# Designing a nanobody against a DUF5648 protein

The target is a DUF5648 domain-containing protein from Micromonosporaceae.

Target sequence: MLVPTGPVAAAPPPDPVNGTSLYQWWNAARGDYYAAGTEVGNLSAVQNGYAKLRVEGAVITSDTAGTVPLYLFWNPWRQDNYTTATQEGIQSAIAYGYQYVRVEGRVFTTQVAASVPLYTYWNAANADNLTVANPATMNEAVARGYVRVRLEGYVYPAT

Starting nanobody, numbered sequentially rather than by an antibody scheme: QVQLVEYGGGSVQAGGYLRLSCVASGSISRFFIMGWYRQAPGKERELVASINRGGSPYYADSVKGRFTISRDNAKNTVYLQMNSLKPEDTAVYYCAARLSKRRFSDYWGQGTQVTVSS

Here is the predicted structure of the unmutated complex.
Amino acid sequence: MLVPTGPVAAAPPPDPVNGTSLYQWWNAARGDYYAAGTEVGNLSAVQNGYAKLRVEGAVITSDTAGTVPLYLFWNPWRQDNYTTATQEGIQSAIAYGYQYVRVEGRVFTTQVAASVPLYTYWNAANADNLTVANPATMNEAVARGYVRVRLEGYVYPAT
Amino acid sequence: QVQLVEYGGGSVQAGGYLRLSCVASGSISRFFIMGWYRQAPGKERELVASINRGGSPYYADSVKGRFTISRDNAKNTVYLQMNSLKPEDTAVYYCAARLSKRRFSDYWGQGTQVTVSS
Repeated sequence: MLVPTGPVAAAPPPDPVNGTSLYQWWNAARGDYYAAGTEVGNLSAVQNGYAKLRVEGAVITSDTAGTVPLYLFWNPWRQDNYTTATQEGIQSAIAYGYQYVRVEGRVFTTQVAASVPLYTYWNAANADNLTVANPATMNEAVARGYVRVRLEGYVYPAT
Repeated sequence: QVQLVEYGGGSVQAGGYLRLSCVASGSISRFFIMGWYRQAPGKERELVASINRGGSPYYADSVKGRFTISRDNAKNTVYLQMNSLKPEDTAVYYCAARLSKRRFSDYWGQGTQVTVSS
């Protein structure tokens, strides 16, 4: 069947941006928040006794223009998962003895339509990093003594 | 405040074994994590193995499959079983403990020498 020859008036729609949920996980024994955006990361959280809390937002799965990797680092002595997409965050992870684990997704470096900020929060008393975009998680974190320390990038909001 | 004392260091031929113990002056059941670091001459101190409150171990890649960490809360002791020892395992081994998740709450033993001859 021939496609109708009507005008090809509009530019093709942009390629769809493939994304997946960034889940927030919690392990009380470790005192550790863990943000995971991959099947491997979510399985690791289950296997290591984390309880799923909520979706933080949606990270990008394709190599989309304007995005950078969201890296997962792990510190065995601190028992701390640390997810970061910025050069400052990566340098901090290296300086404090964190080991690279995997990429958990991609984030926009500048705000795009409908996106929200992804932040690193820090609790100095607990030596714990938290990557967060969901206001519910932010409110919980502030109540527990976390403070916002860095913008990591932009993600689509949790629905 | 906590004191940590290491025992069991010494000299052994390559392929041999040693068991280190670290005795704490107080109850270790509430400690966030305990473990062993080592420092060879001219090198930085490195984490060799640790065990958290829940009993989950960690091992550096260089010792996986050869070393086993364990803890005995009743004896306030953490052990490092070191099998298939190699000359590159030669170092001063330090027991360390972090009492809570809080930053800068680490305690250290004085260290015990392990020497592995070829």

Every structure and every effect on binding described here comes from computation, not from experiment.

## S50E

Should the binder carry S50E, its predicted affinity for the target falls sharply. In the starting design, our first template, this small CDR2 serine rests against target W77. The variant cannot be placed reliably on the target, so we can only infer the cause: glutamate is longer and charged, and probably costly to bury beside a tryptophan ring. The template keeps S50.

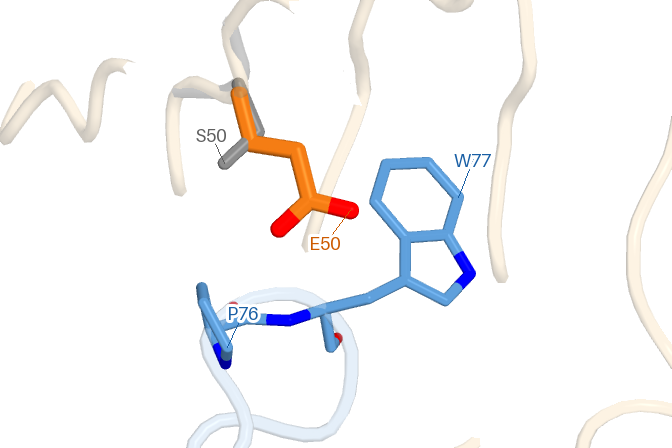
S50E overlaid on the template's pose near target P76 and W77, with the old side chain gray, the new one orange and target residues blue. These views use one predicted model apiece and draw its polar contacts as dashes; the description keeps to bonds found in a majority of the models.

## Y58T

Swap in Y58T and the nanobody is predicted to end up a weaker binder. Y58, in CDR2, lies against target P76 and hydrogen bonds to target Q99. Threonine only grazes the target at P76 and Q79. It still offers a hydroxyl, but apparently lacks the reach and broad surface of the aromatic ring, so tyrosine stays.

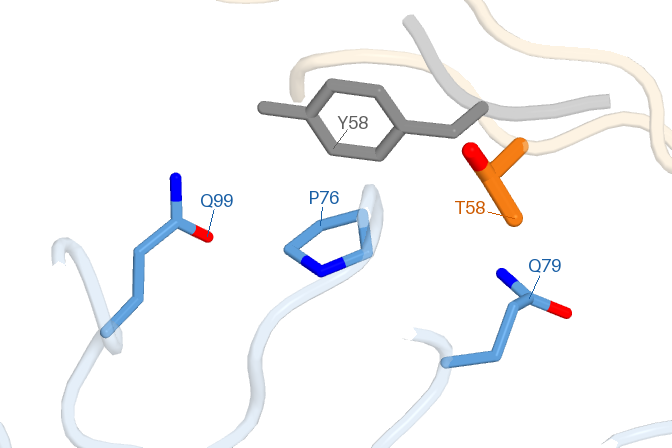
Y58T with target P76, Q79 and Q99.

## I33L and D106E

Consider I33L with D106E. Relative to the template, computed affinity is greatly lowered. In CDR1, I33 contacts target W77 and Q79, while D106 in CDR3 hydrogen bonds to the same tryptophan. Both changes preserve chemical character, yet no dependable complex emerges. The fit around this ring may be sensitive to branching or length, though we cannot tell which change does the damage.

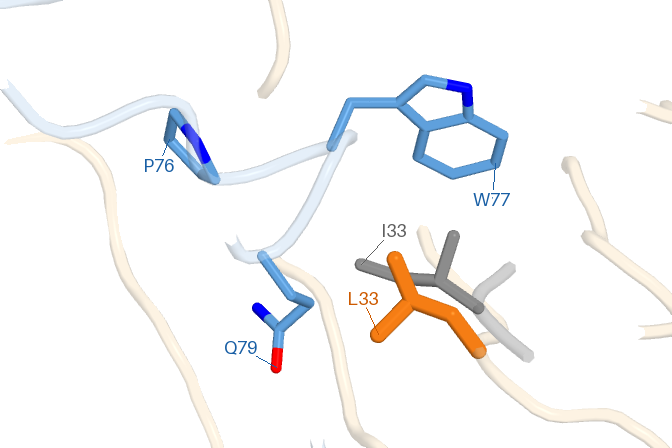
I33L with target P76, W77 and Q79.

## F32L and I33P

Scoring F32L with I33P suggests much poorer binding. The template's F32 lies against target R30, R78 and Q79, and its neighbour I33 meets target W77 and Q79. The variant's placement is uncertain. Leucine gives up a flat face suited to arginine side chains, and proline constrains the CDR1 backbone; either could be responsible.

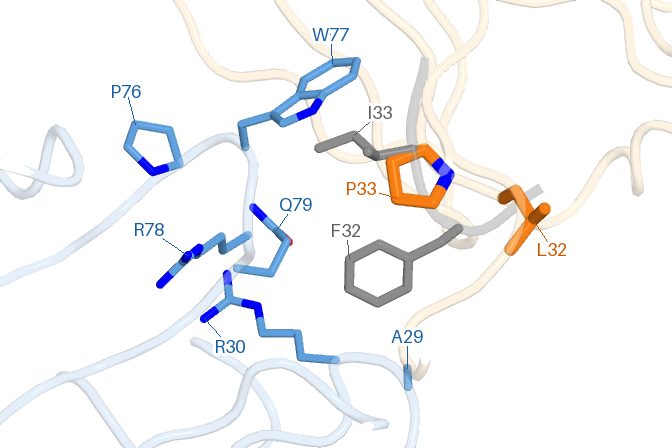
F32L and I33P overlaid on the template's pose, with target R30, W77, R78 and Q79.

## M34L and R102P

If the binder carries M34L and R102P, its affinity is expected to drop steeply. In the template, M34 of CDR1 only brushes target W77, and R102 of CDR3 leans on target A125. There is no trustworthy model of the new contacts. Proline may distort CDR3, or leucine may disturb the support beneath CDR1, but the pair does not separate these possibilities.

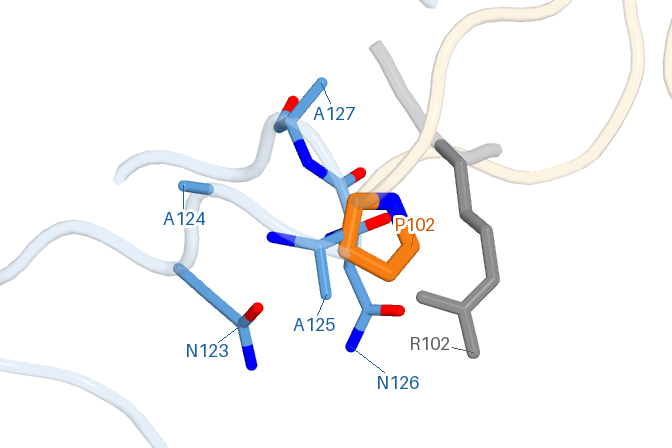
R102P overlaid on the template's pose, beside target residues N123 through A127.

## I33R and A96M

Swap in I33R and A96M, and modelled binding ends up far weaker. Both I33 and the CDR3 residue A96 sit against target W77, and the variant finds no convincing way to dock. A plausible reading is crowding: two longer side chains, one of them charged, enter space that the tryptophan needs.

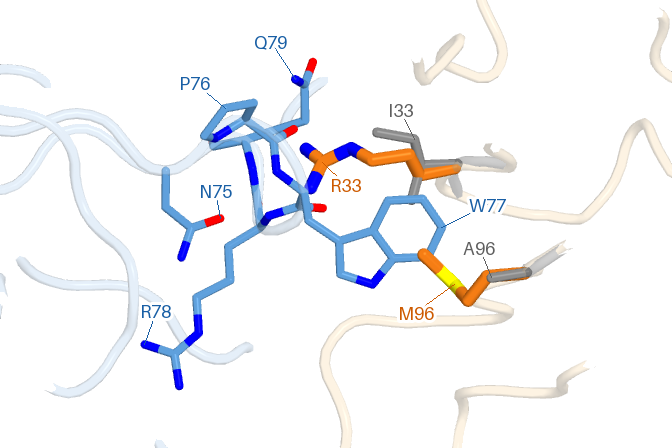
I33R and A96M overlaid on the template's pose, with target residues N75 through Q79.

## Y58L and K101G

Consider Y58L together with K101G: predicted affinity lies far below the template's. The binder's K101, in CDR3, touches target G31 and N126, hydrogen bonds to the backbone of target R78 and forms a salt bridge with target D128. Glycine removes that side chain, while leucine at 58 cannot supply the hydrogen bond to target Q99. With no reliable structure for the variant, both losses remain suspects. The starting design is still the template.

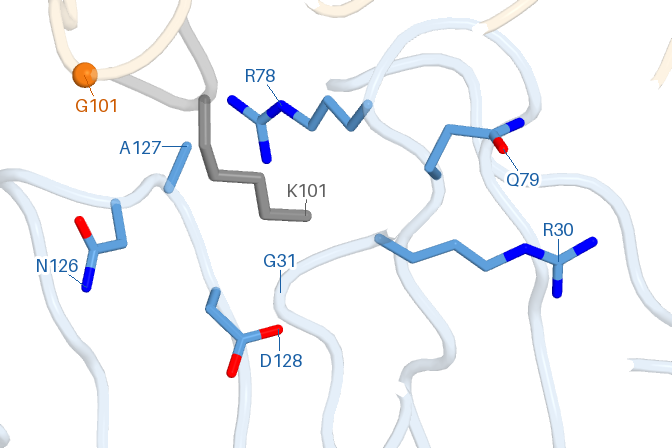
K101G overlaid on the template's pose, with target residues including G31, R78, N126 and D128.

## R103M and F104G

Scoring R103M with F104G suggests better binding to the target. In CDR3, R103 only skims target A124 and A125. Methionine settles against target A124 and A127, and its backbone hydrogen bonds to that of target A125. A flexible, nonpolar side chain plausibly suits this alanine-rich loop better than a charged one.

Binder position 104 makes no lasting target contact before or after, but glycine could help CDR3 adjust, so the credit belongs to the pair. Both changes enter the template.

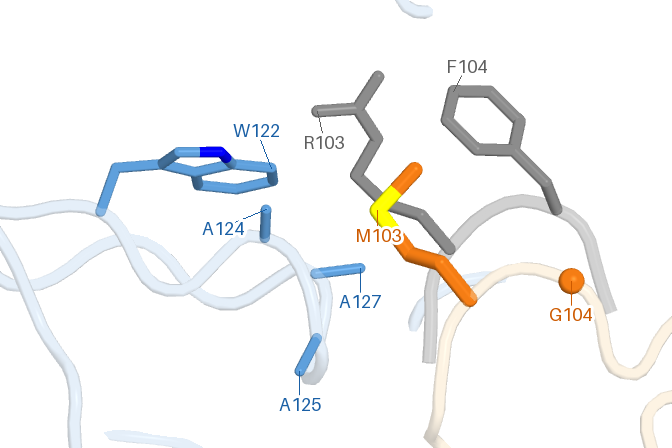
R103M and F104G with target W122, A124, A125 and A127.

## R102A

Should the binder carry R102A, its computed affinity rises. In the current template, R102 has only a glancing contact with target A125. Alanine fits against that residue, and their backbones form a hydrogen bond. Nearby, binder M103 gains contact with target R78, and binder K101 trades hydrogen bonds to the target backbone at R30 and N126 for one at A28.

The small side chain seems to let the two loops approach more closely. R102A is carried forward.

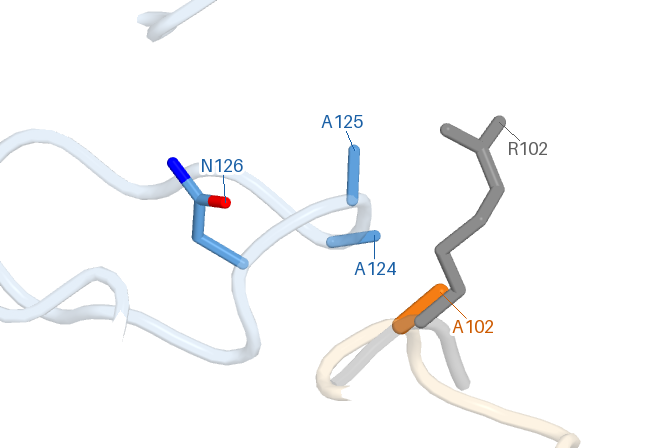
R102A with target A124, A125 and N126.

## R98F

Swap in R98F and the prediction is a much weaker binder. R98, in CDR3, lies against target W77, and with phenylalanine the complex cannot be modelled with confidence. Arginine can lay its flexible chain and flat, positive tip along a tryptophan ring. A rigid phenyl group may be unable to match that geometry, so R98 stays.

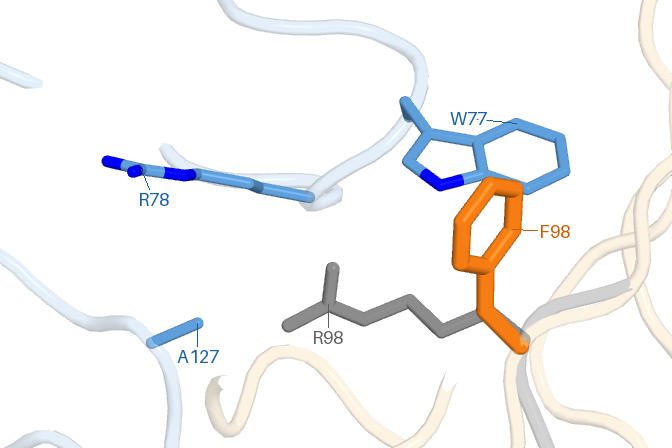
R98F overlaid on the template's pose, with target W77, R78 and A127.

## M34L and M103S

Consider M34L with M103S. Relative to the template, expected affinity is lowered. Leucine at binder position 34 brushes target W77 just as methionine does. The visible difference is at M103, which contacts target R78, W122, A124 and A127 and shares a backbone hydrogen bond with A124. Serine holds none of these contacts.

Binder A102 also loses its backbone bond to target A125, and binder K101 changes partners. This points toward methionine as an anchor for CDR3, although M34L may contribute to the decline. Neither change is kept.

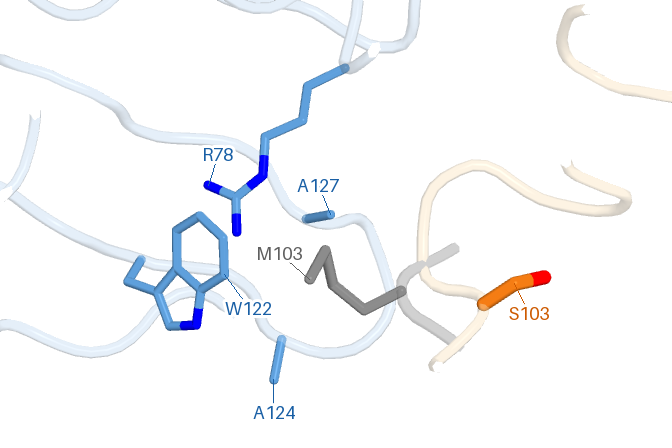
M103S with target R78, W122, A124 and A127.

## N52T and G54Q

Scoring the CDR2 changes N52T and G54Q suggests improved binding. N52 hydrogen bonds to target Q79, whereas threonine rests against it. G54 has no consistent partner, and glutamine just reaches target A29. Meanwhile, binder I33 loses contact with target Q79, and binder K101 with target G31.

These contacts do not clearly explain the gain or assign it to either change. Both join the template.

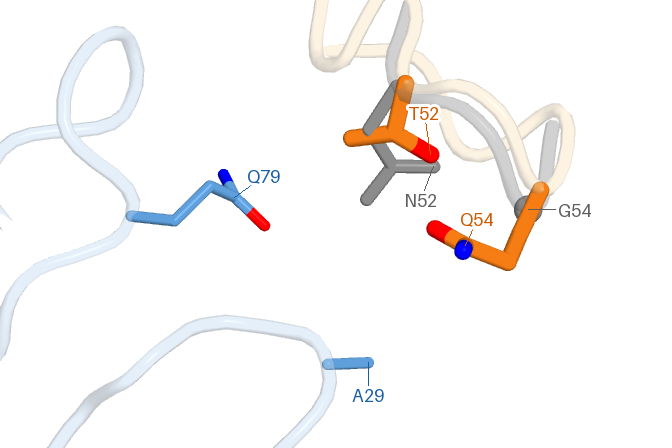
N52T and G54Q with target A29 and Q79.

## T52N and A102R

Should the binder revert through T52N and A102R, its predicted affinity falls a long way. Asparagine recovers the hydrogen bond to target Q79, but arginine merely grazes target A125 and N126, without alanine's backbone bond. Binder M103 also loses its contact with target R78 and its backbone bond to target A124.

Some contacts return at binder I33 and K101, evidently without compensating. The result agrees with the earlier benefit of alanine at 102, though T52N may share the blame. The template is unchanged.

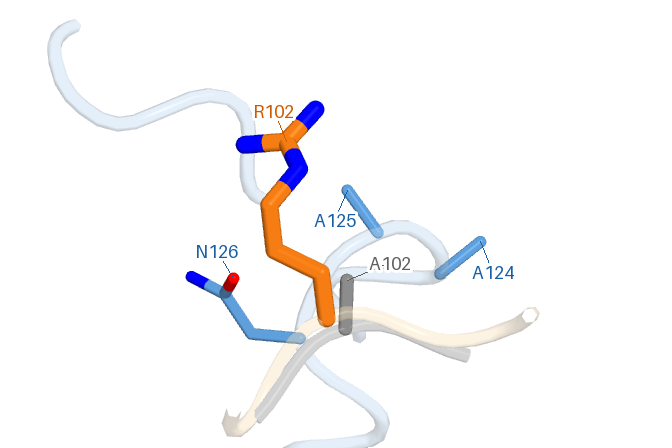
A102R with target A124, A125 and N126.

## S50G

Swap in S50G and the nanobody is expected to bind more weakly. Serine touches target W77, while glycine makes no sustained contact. Binder Y58 also stops packing against target Q99, and binder K101 rearranges. Taken with S50E, this suggests a snug site, where glycine leaves a gap and glutamate brings too much bulk or charge. Serine is retained.

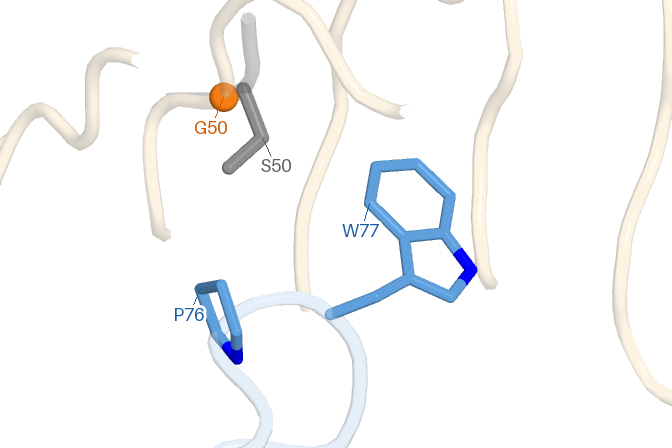
S50G with target P76 and W77.

## Q54R

Consider Q54R: modelled affinity is far lower than the template's. Binder Q54 makes only slight contact with target A29, too little to explain so large a loss, and the variant has no dependable pose. Since uncharged glycine and glutamine are both accommodated, repulsion from neighbouring target R30 is one possible cause. Q54 stays.

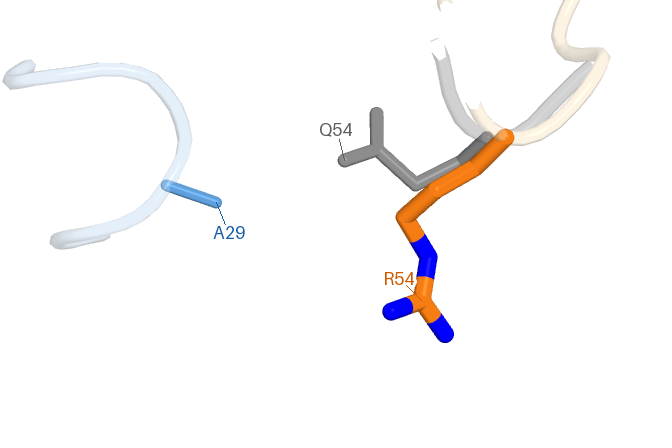
Q54R overlaid on the template's pose, near target A29.

## F32L and M103I

Scoring F32L with M103I suggests far poorer binding. In the template, F32 meets target R30 and Q79, and M103 spans target R78, W122, A124 and A127. The new contacts cannot be assigned reliably. Both replacements are hydrophobic, so shape probably matters: leucine lacks the ring, and isoleucine branches near the backbone and has less reach. Neither is tested alone, and neither is adopted.

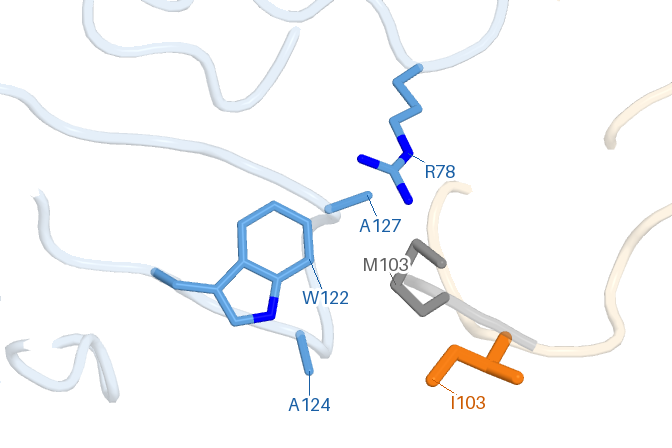
M103I with target R78, W122, A124 and A127.

## What the target asks of a binder

The best design carries N52T, G54Q, R102A, R103M and F104G. It is predicted to bind far better than the starting nanobody, and its interface is modelled with confidence.

Final sequence: QVQLVEYGGGSVQAGGYLRLSCVASGSISRFFIMGWYRQAPGKERELVASITRQGSPYYADSVKGRFTISRDNAKNTVYLQMNSLKPEDTAVYYCAARLSKAMGSDYWGQGTQVTVSS

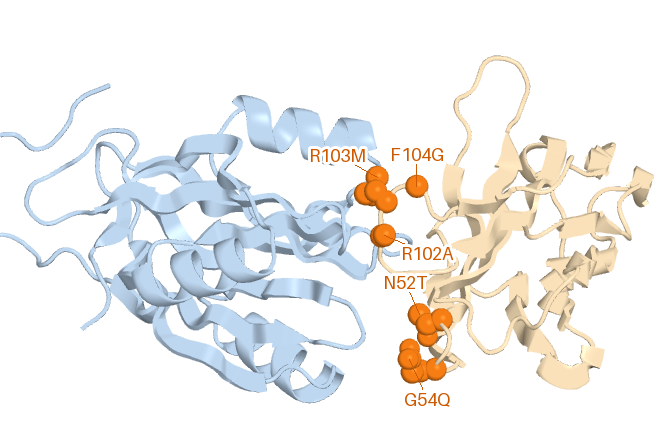
The whole final complex, with the target pale blue, the binder pale orange and side chains that differ from the start as orange spheres.

The predictions favor a closely fitted pocket around target W77. Binder I33, S50, A96 and R98 line it together with framework residues Y37 and L47, and D106 supplies a hydrogen bond. Serine suits position 50 and arginine suits position 98, each supported by single changes. Beside the pocket, the favored design keeps two aromatic residues: F32 against target R30 and Q79, and Y58 against target P76 and Q99, with a hydrogen bond to the latter.

Along the target stretch from W122 to A127, the models favor small alanine at binder position 102 and long, nonpolar methionine at 103, accompanied by G104, with hydrogen bonds between the two backbones. Binder K101 links target N126 to target A28 and R30. In CDR2, the uncharged pair T52 and Q54 is preferred.

The predictions argue against glutamate or glycine at binder position 50, arginine at 54 or 102, threonine at 58 and phenylalanine at 98. Paired changes also counsel caution with proline in the contact loops, extra bulk around target W77, and even conservative replacements among the close-fitting residues.